The target is glutamine--fructose-6-phosphate aminotransferase [isomerizing] from Pseudomonadota, possibly just one domain of it.

Target sequence: MCGIVGIYLKTKRYEKHLGKFLSGMLDGMATRGPDSAGFAIYTKENKNKFKYSICLNQLTDNEFKKKISKFLKKISLKTFSDHVVMETDEKPKKVLEILDSKIKEVSLVGYGKSINIFKQTGNPRDVVRNFKLSSFSGTHAIGHTRMATESAITTQGSHPYSTSEDECLVHNGSLSNHNNIRRSLKKEGQKFNSENDTEVAAGYISNQISKGESLEKTLKNSLKDLDGFYTFIAGTKDGFALLRDEIACKPAVVAETKDYVAVASEFQCMSHLPNVNTAKIFEPKPGIVYHW

Starting minibinder sequence: MSEEIKESIQELLFVFLEYKEGNSDDWDEIEVGLKRLYDLFEGLDDEDKEELLEDLREIFEVVKERDFKEFEKAVLKFVKDFKKWIRQ

Here is the predicted structure of the unmutated complex.
């Protein structure tokens, strides 16, 4: 069983607690997905630099530093378990080309001016500890937990997926036309690193936004363009949006207070949040985009 | 759309996702749910229901063979046609 979570802070006084709030939500979801966890957390925008969340796979951080230093000067690296967050003022096109073609041992998880993305196999409680999630400050975050199916859970098969600057997607459900969508997006220059249908949905969203659509309108369009059944939480630097398809087969609950909006597959994932007893609690309606 | 049909479809898709995630392999429960859903659609006075009934018959045949990949394909085809039907 998989779980989704999201939290958007309406007040700056809670920003230093964002990581702690998300950690508790992911911990409460661990029974639905005990085999991996992932999350995206949006921190203060870095006006002059981009951050790259990179899974090292089999490399050490020192080995990666040596390799990347051959191509980029003036980089900053911070290590979080088997990931690094690299900062540089270099243009994203150049950095992405280097990571894609010159240092194939690592996997780009996501990049942007405010997004940090981490994902790892293992129990969600261990994953959030390994990445020091409780120490992050920020404005909003989304997360996902997975249960093993028939084969080994891998980092590349985990959510969130990110296909453009400061964008990410988590998803419960199944798409039926993702191979056709993938082929169409590849013709427009989109690159994919997995066979996962969620990566394709993320790419669809990135493609629409790059053409000038809002996140809200993009999710409305996805009801017609993406076949299957699904619940999406999609993030951008400005916030996130929630959509359940017309069938809405998986539960989702929203708790909204004057200080935050929380979304989870089950309410118990939110019971630790401040003043949640005062929240407006509702089930998102099928086919309706909620945006914050 | 009737609440009985909506609930029956949601139950079918819930079982499908639990099987896909490795949490269940109760094919007999799937067959019972499919039969109930078929009967609900068959009882409708709707000219466009036959495509959905055919999709459900295909799912039922695939379930007898216990083939998850064919089950997934058949379920997702039904979902596509069902969404087309409710948008009319």
């Amino acid at each position: 069983m998989c779980g989704i979570v999201g939290i958007y802070l309406k007040t700056k006084r809670y920003e230093k607690h964002l990581g702690k709030f998300l950690s508790g939500m992911l911990d409460g979801m661990a029974t639905r997905g005990p085999d991996s966890a992932g999350f995206a957390i949006y921190t203060k925008e870095n006006k002059n630099k981009f951050k790259y969340s990179i899974c090292l796979n089999q490399l050490t951080d020192n080995e990666f530093k040596k390799k990347i230093s051959k191509f980029l000067k003036k980089i900053s690296l911070k290590t979080f378990s088997d990931h690094v967050v690299m900062e540089t003022d270099e243009k994203p096109k150049k950095v992405l080309e280097i990571l894609d073609s010159k240092i194939k041992e690592v996997s780009l998880v996501g990049y942007g001016k405010s997004i940090n993305i981490f994902k790892q196999t293992g129990n969600p409680r261990d994953v959030v500890r390994n990445f020091k999630l409780s120490s992050f400050s920020g404005t909003h975050a989304i997360g996902h937990t997975r249960m093993a199916t028939e084969s080994a859970i891998t980092t590349q098969g985990s959510h969130p997926y990110s296909t453009s600057e400061d964008e990410c997607l988590v998803h419960n459900g199944s798409l039926s036309n993702h191979n056709n969508i993938r082929r169409s997006l590849k013709k427009e220059g989109q690159k994919f690193n997995s066979e996962n249908d969620t990566e394709v949905a993320a790419g669809y969203i990135s493609n629409q936004i790059s053409k000038g659509e809002s996140l809200e309108k993009t999710l409305k369009n996805s009801l017609k363009d993406l076949d299957g059944f699904y619940t999406f939480i999609a993030g951008t630097k400005d916030g996130f949006a929630l959509l359940r398809d017309e069938i809405a087969c998986k539960p989702a609950v929203v708790a909204e207070t004057k200080d935050y909006v929380a979304v989870a597959s089950e309410f118990q994932c939110m019971s630790h949040l401040p003043n949640v007893n005062t929240a407006k609690i509702f089930e998102p309606k099928p086919g309706i985009v909620y945006h914050w | 759309m009737s609440e009985e049909i909506k609930e029956s479809i949601q139950e079918l898709l819930f079982v499908f996702l639990e099987y896909k995630e490795g949490n269940s392999d109760d094919w007999d429960e799937i067959e019972v749910g499919l039969k109930r859903l078929y009967d609900l659609f068959e009882g409708l006075d709707d000219e466009d229901k036959e495509e959905l009934l055919e999709d459900l018959r295909e799912i039922f045949e695939v379930v007898k063979e216990r083939d998850f990949k064919e089950f997934e394909k058949a379920v997702l085809k039904f979902v596509k046609d069902f969404k087309k039907w409710i948008r009319q």

The structures and binding outcomes here are all computed predictions, and none has been measured.

Our first trial is Leu76His, in the binder's fourth helix, where leucine rests against the target's Ser176 and Phe229. On a quick pass, it seems to help predicted binding greatly, so we keep it. Histidine retains those contacts, reaches the target's Leu175 and hydrogen-bonds to its Ser174. A ring with polar nitrogens probably suits this partly polar, partly greasy patch.

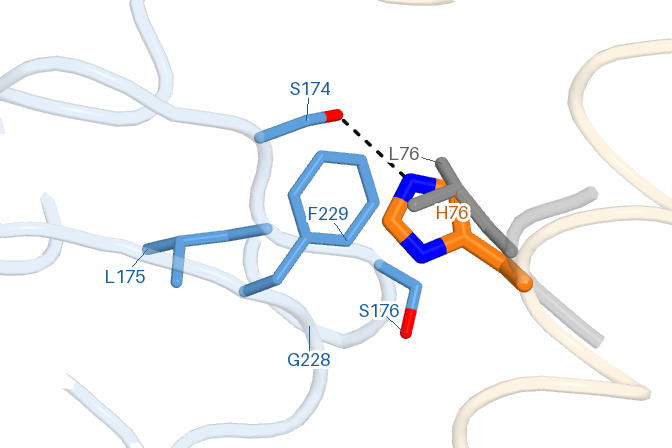
Leu76His near the target's Ser174, Ser176 and Phe229, with the old side chain gray, the new one orange and target residues blue. Dashes in these pictures mark polar contacts in a single prediction; some don't hold up in repeat predictions, and the text doesn't count them.

Next we pair Val79Ile with Arg87Leu in the same helix. Valine touches the target's Phe229 and Ile247, while arginine bonds to its Leu223 backbone and forms a salt bridge with Glu246. The computed verdict is reduced binding, and we drop both. Ile79 loses Phe229, and Leu87 can make neither polar link. Either loss could be responsible.

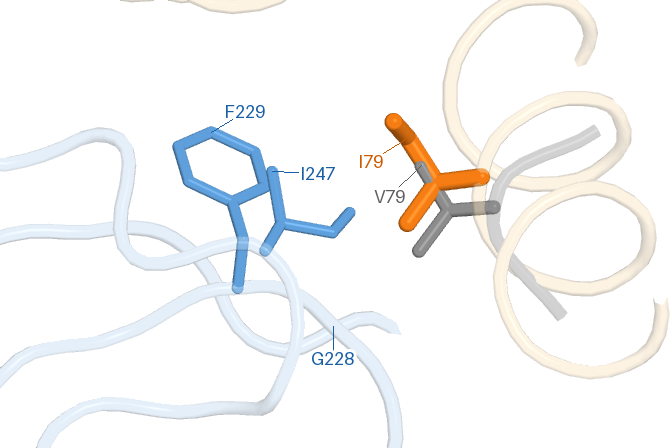
Val79Ile beside the target's Phe229 and Ile247.

Now come Phe14Asn, in the first helix, and Phe82Tyr, in the fourth. The phenylalanines lie against the target's Lys250 and Ile247, respectively. Predicted binding is far stronger than for the best design so far, and both carry forward. Asn14 hydrogen-bonds to the target's Lys250 and Cys249 backbone, while Tyr82 stays on Ile247. The new bonds are a plausible explanation, but we cannot divide the credit.

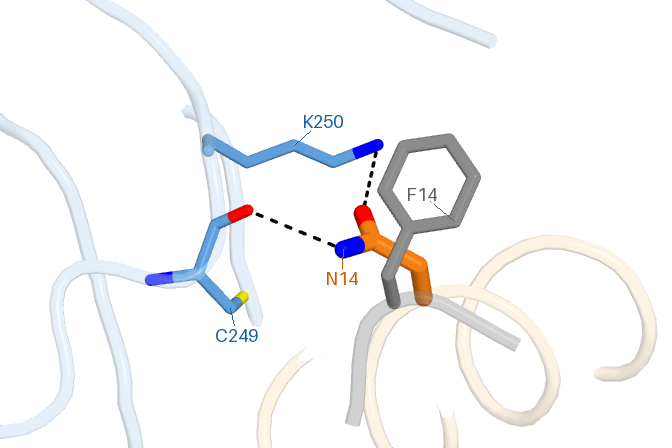
Phe14Asn beside the target's Cys249 and Lys250.

We return to the histidine bonded to the target's Ser174 with His76Arg, adding Ile86Asn where isoleucine touches the target's Glu246. This variant is predicted to lower affinity sharply and is set aside. No reliable bound arrangement emerges, so there are no contacts to explain it.

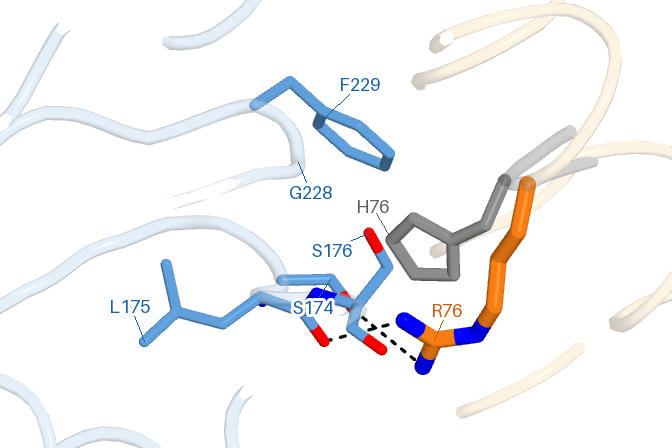
His76Arg near the target's Ser174, Ser176 and Phe229.

The next trial combines His76Phe, at that same Ser174 partner, with Asn23Asp, in a binder loop where asparagine bonds to the target's Met147 backbone. At first glance, the pair hurts modelled binding, and we leave it. Phe76 still covers the patch, but both hydrogen bonds disappear. These polar links may matter more than coverage alone.

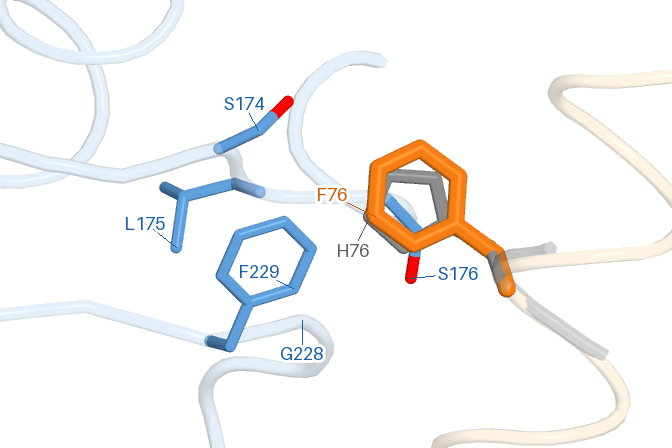
His76Phe near the target's Ser174, Leu175 and Phe229.

Consider Leu17Trp with Tyr82Arg. The first-helix leucine nestles against the target's Gly173, Phe229 and Lys250, and the tyrosine against its Ile247. The predicted verdict is greatly reduced binding, so neither stays. The binder finds no dependable placement. Crowding by tryptophan or a charge beside Ile247 could be the cause, though both are guesses.

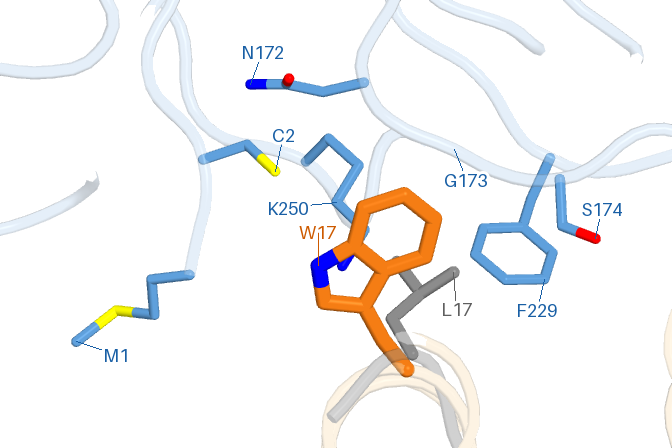
Leu17Trp among the target's Gly173, Phe229 and Lys250.

Leu17Glu and His76Tyr together replace residues that both touch the target's Phe229. Expected binding is far weaker than for the best design so far, and we discard the pair. Glu17 gains a hydrogen bond to the target's Ser174 and a salt bridge to Lys250, but Tyr76 loses the Ser174 bond and the Phe229 contact. New polar links apparently do not guarantee a better interface.

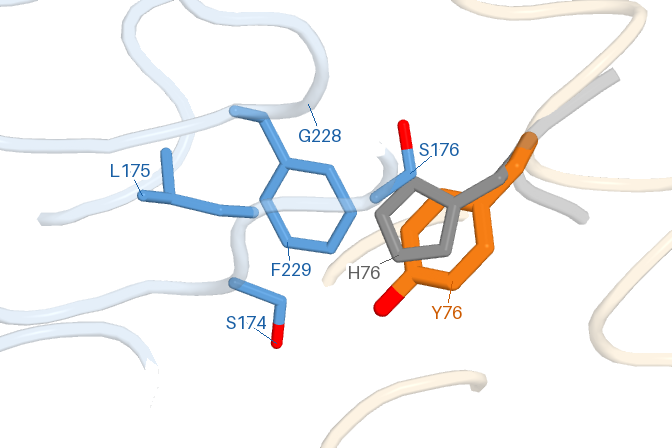
His76Tyr near the target's Ser174, Ser176 and Phe229.

In the first helix we try Leu13Tyr and Glu18Gln. Leucine sits among the target's Phe229, Ile247 and Cys249, and glutamate bonds to its Met1 backbone. The variant comes out as strongly affinity-lowering in prediction and is dropped. Tyrosine may be too large here, but without a trustworthy model of the complex we cannot say.

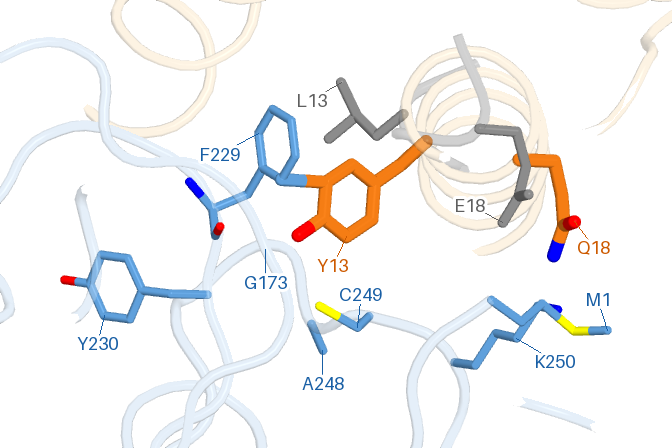
Leu13Tyr and Glu18Gln with the target's Met1, Phe229 and Cys249.

Gly33Val changes a second-helix residue with no consistent target contact. A quick look suggests it is neutral for predicted binding, and we retain glycine. Valine makes no lasting contact either, which probably explains the indifference.

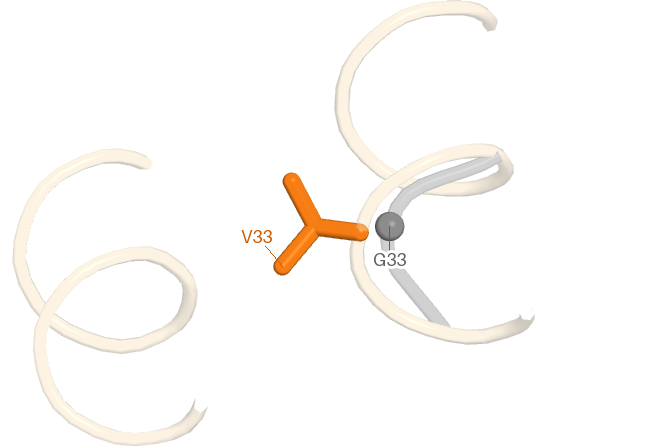
Gly33Val, with no target residue close enough to draw.

Then we take Asn23His with Lys83Trp. Asparagine bonds to the target's Met147 backbone, while the fourth-helix lysine bonds to its Gly228 backbone and forms salt bridges with Asp245 and Glu246. The modelled verdict is much poorer binding, and both go. His23 keeps its bond and adds one to the target's Met1, but Trp83 merely leans on the acids. Losing the lysine's polar links likely contributes.

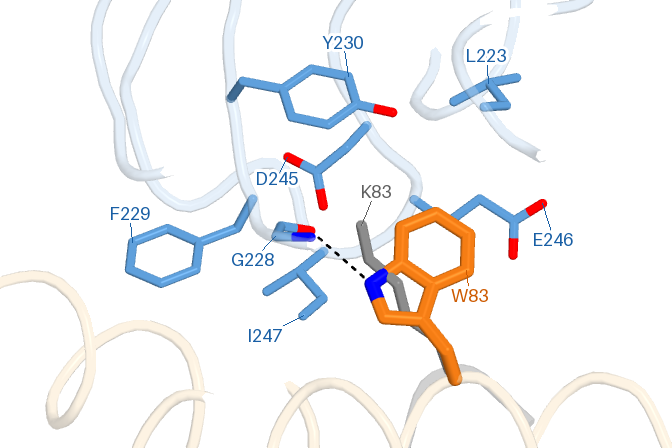
Lys83Trp near the target's Gly228, Asp245 and Glu246.

Glu18Ile and Lys20Glu both fall in the first helix. Glutamate bonds to the target's Met1 backbone, and lysine engages its Ser174 and Asp197. Predicted binding falls far below that of the best design so far, so we move on without them. Ile18 leaves the interface, while Glu20 holds Ser174 but loses the salt bridge to Asp197. Putting an acid near an acid may compound that loss.

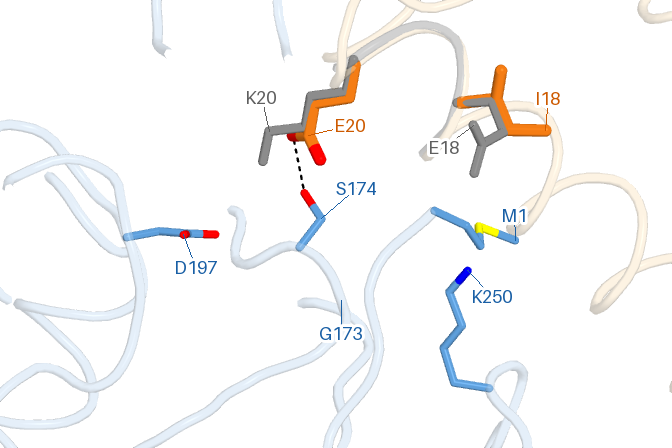
Glu18Ile and Lys20Glu with the target's Met1, Ser174 and Asp197.

Now Asn14Tyr accompanies Tyr82Phe. Asparagine bonds to the target's Cys249 and Lys250, and tyrosine contacts its Ile247. This variant is expected to lower affinity and is not kept. Phe82 preserves its contact, whereas Tyr14 only grazes the target. That points toward asparagine's hydrogen bonds, although position 82 has again changed alongside.

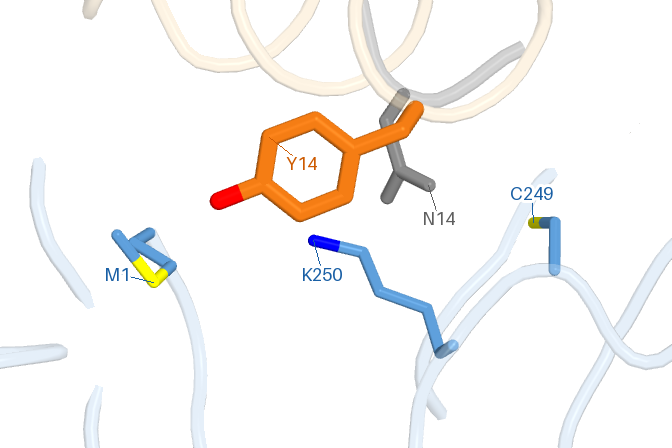
Asn14Tyr near the target's Met1, Cys249 and Lys250.

Leu13Trp and Arg87Leu alter the leucine among the target's Phe229, Ile247 and Cys249, and the arginine paired with its Glu246. On a quick pass, they hurt predicted binding badly, and we reject them. No convincing bound structure appears. Excess bulk and a missing salt bridge are both possible reasons.

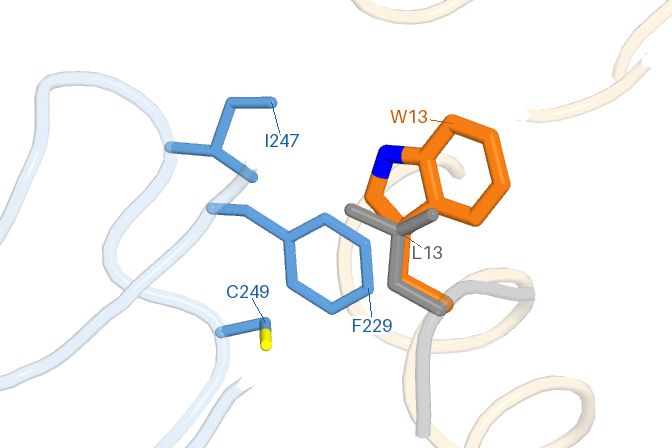
Leu13Trp laid onto the earlier design's pose, beside the target's Phe229, Ile247 and Cys249.

Lys83Tyr, on its own, replaces the lysine linked to the target's Gly228, Asp245 and Glu246. The computed verdict is weaker binding, so lysine stays. Tyrosine hydrogen-bonds to the Gly228 backbone and Asp245 but cannot form salt bridges. With tryptophan in mind too, we infer that this acidic spot prefers positive charge.

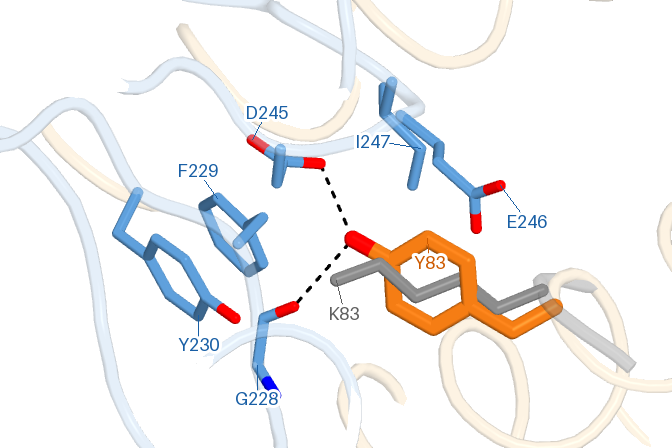
Lys83Tyr near the target's Gly228, Asp245 and Glu246.

Leu13Val is another lone substitution, at the leucine touching the target's Phe229, Ile247 and Cys249. Modelled binding is lower than for the best design so far, and leucine remains. Valine keeps Phe229 and Cys249 but misses Ile247, presumably because it is too short.

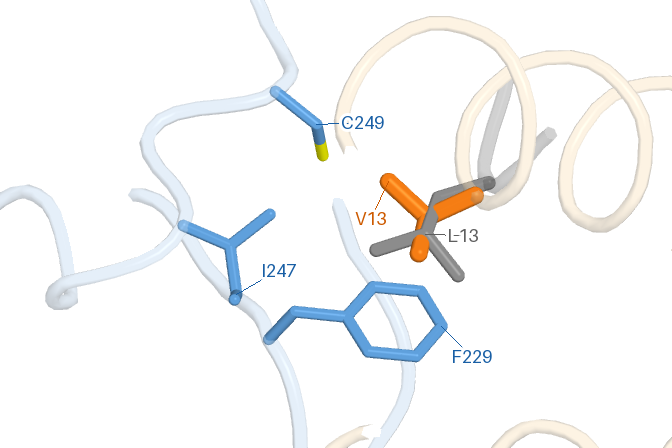
Leu13Val beside the target's Phe229, Ile247 and Cys249.

Leu13Gly revisits that hydrophobic site, together with Gly22Met, where a loop glycine brushes the target's Thr149. The pair is predicted to lower affinity greatly and is dropped. Gly13 scarcely reaches the target, and Met22 finds no stable partner. Glycine probably leaves a gap and may loosen the helix, though the loop change could also matter.

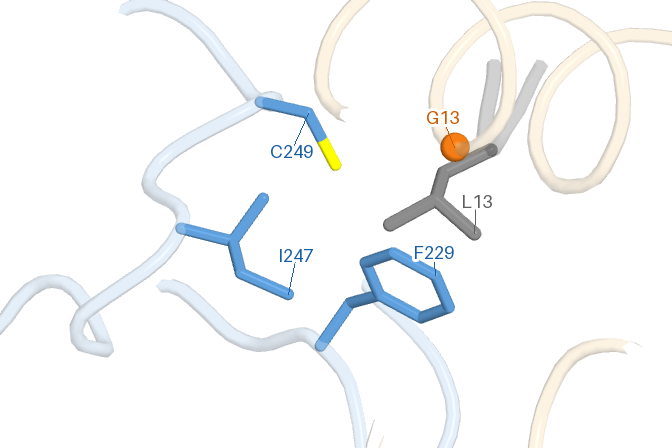
Leu13Gly beside the target's Phe229, Ile247 and Cys249.

We turn to Gln10Arg and Tyr19Met in the first helix. Glutamine bonds to the backbone of the target's Ile247 and Ala248 and touches Cys249, while tyrosine has no regular partner. At first pass, these help predicted binding, and we keep both. Arg10 repeats glutamine's contacts and Met19 stays clear, so the contacts do not explain the gain.

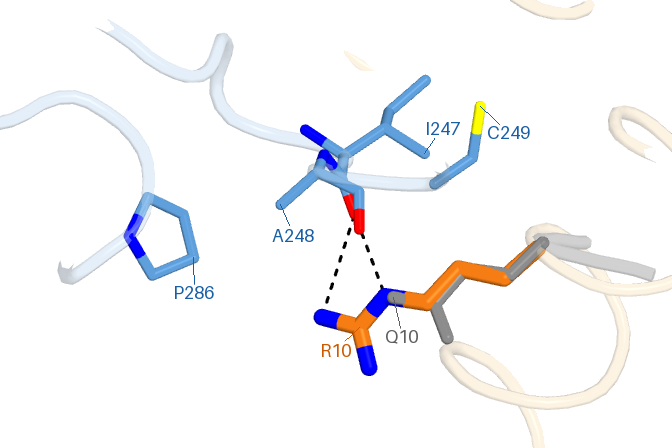
Gln10Arg near the target's Ile247, Ala248 and Cys249.

The best design overall carries Gln10Arg, Phe14Asn, Tyr19Met, Leu76His and Phe82Tyr. It is predicted to bind far better than the start, with a confidently modelled interface.

Final sequence: MSEEIKESIRELLNVFLEMKEGNSDDWDEIEVGLKRLYDLFEGLDDEDKEELLEDLREIFEVVKERDFKEFEKAVHKFVKDYKKWIRQ

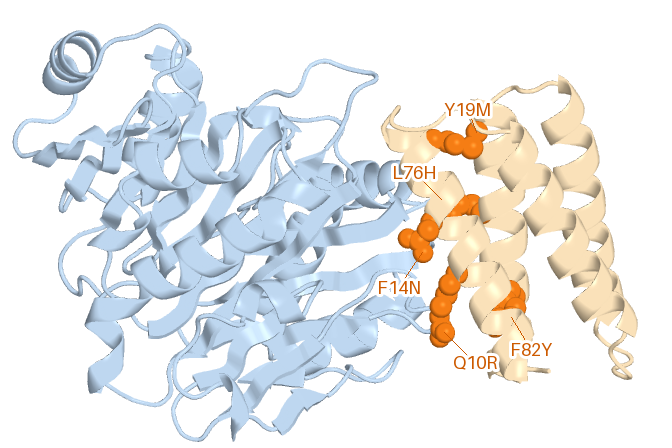
The final complex, with the target pale blue, the binder pale orange and side chains that differ from the start as orange spheres.

So what does this target want? The predictions favor hydrophobic cover for its Phe229 and Ile247, supplied by the binder's Leu13, Phe16, Leu17, Val79 and Tyr82. Leucine looks well sized at position 13: valine falls short, and variants with glycine or a large ring fare poorly, though those carry other substitutions too.

Around that core, they favor hydrogen bonders: binder His76 for the target's Ser174, Asn14 for its Cys249 and Lys250, and Arg10, Glu18 and Asn23 for its backbone. They also favor positive charge facing the target's acids, most clearly binder Lys83 against Asp245 and Glu246, with Arg87 and Lys80 providing further salt bridges. The changes they discourage are resizing the core residues, giving up those hydrogen bonds for bulk, and removing or reversing the positive charges.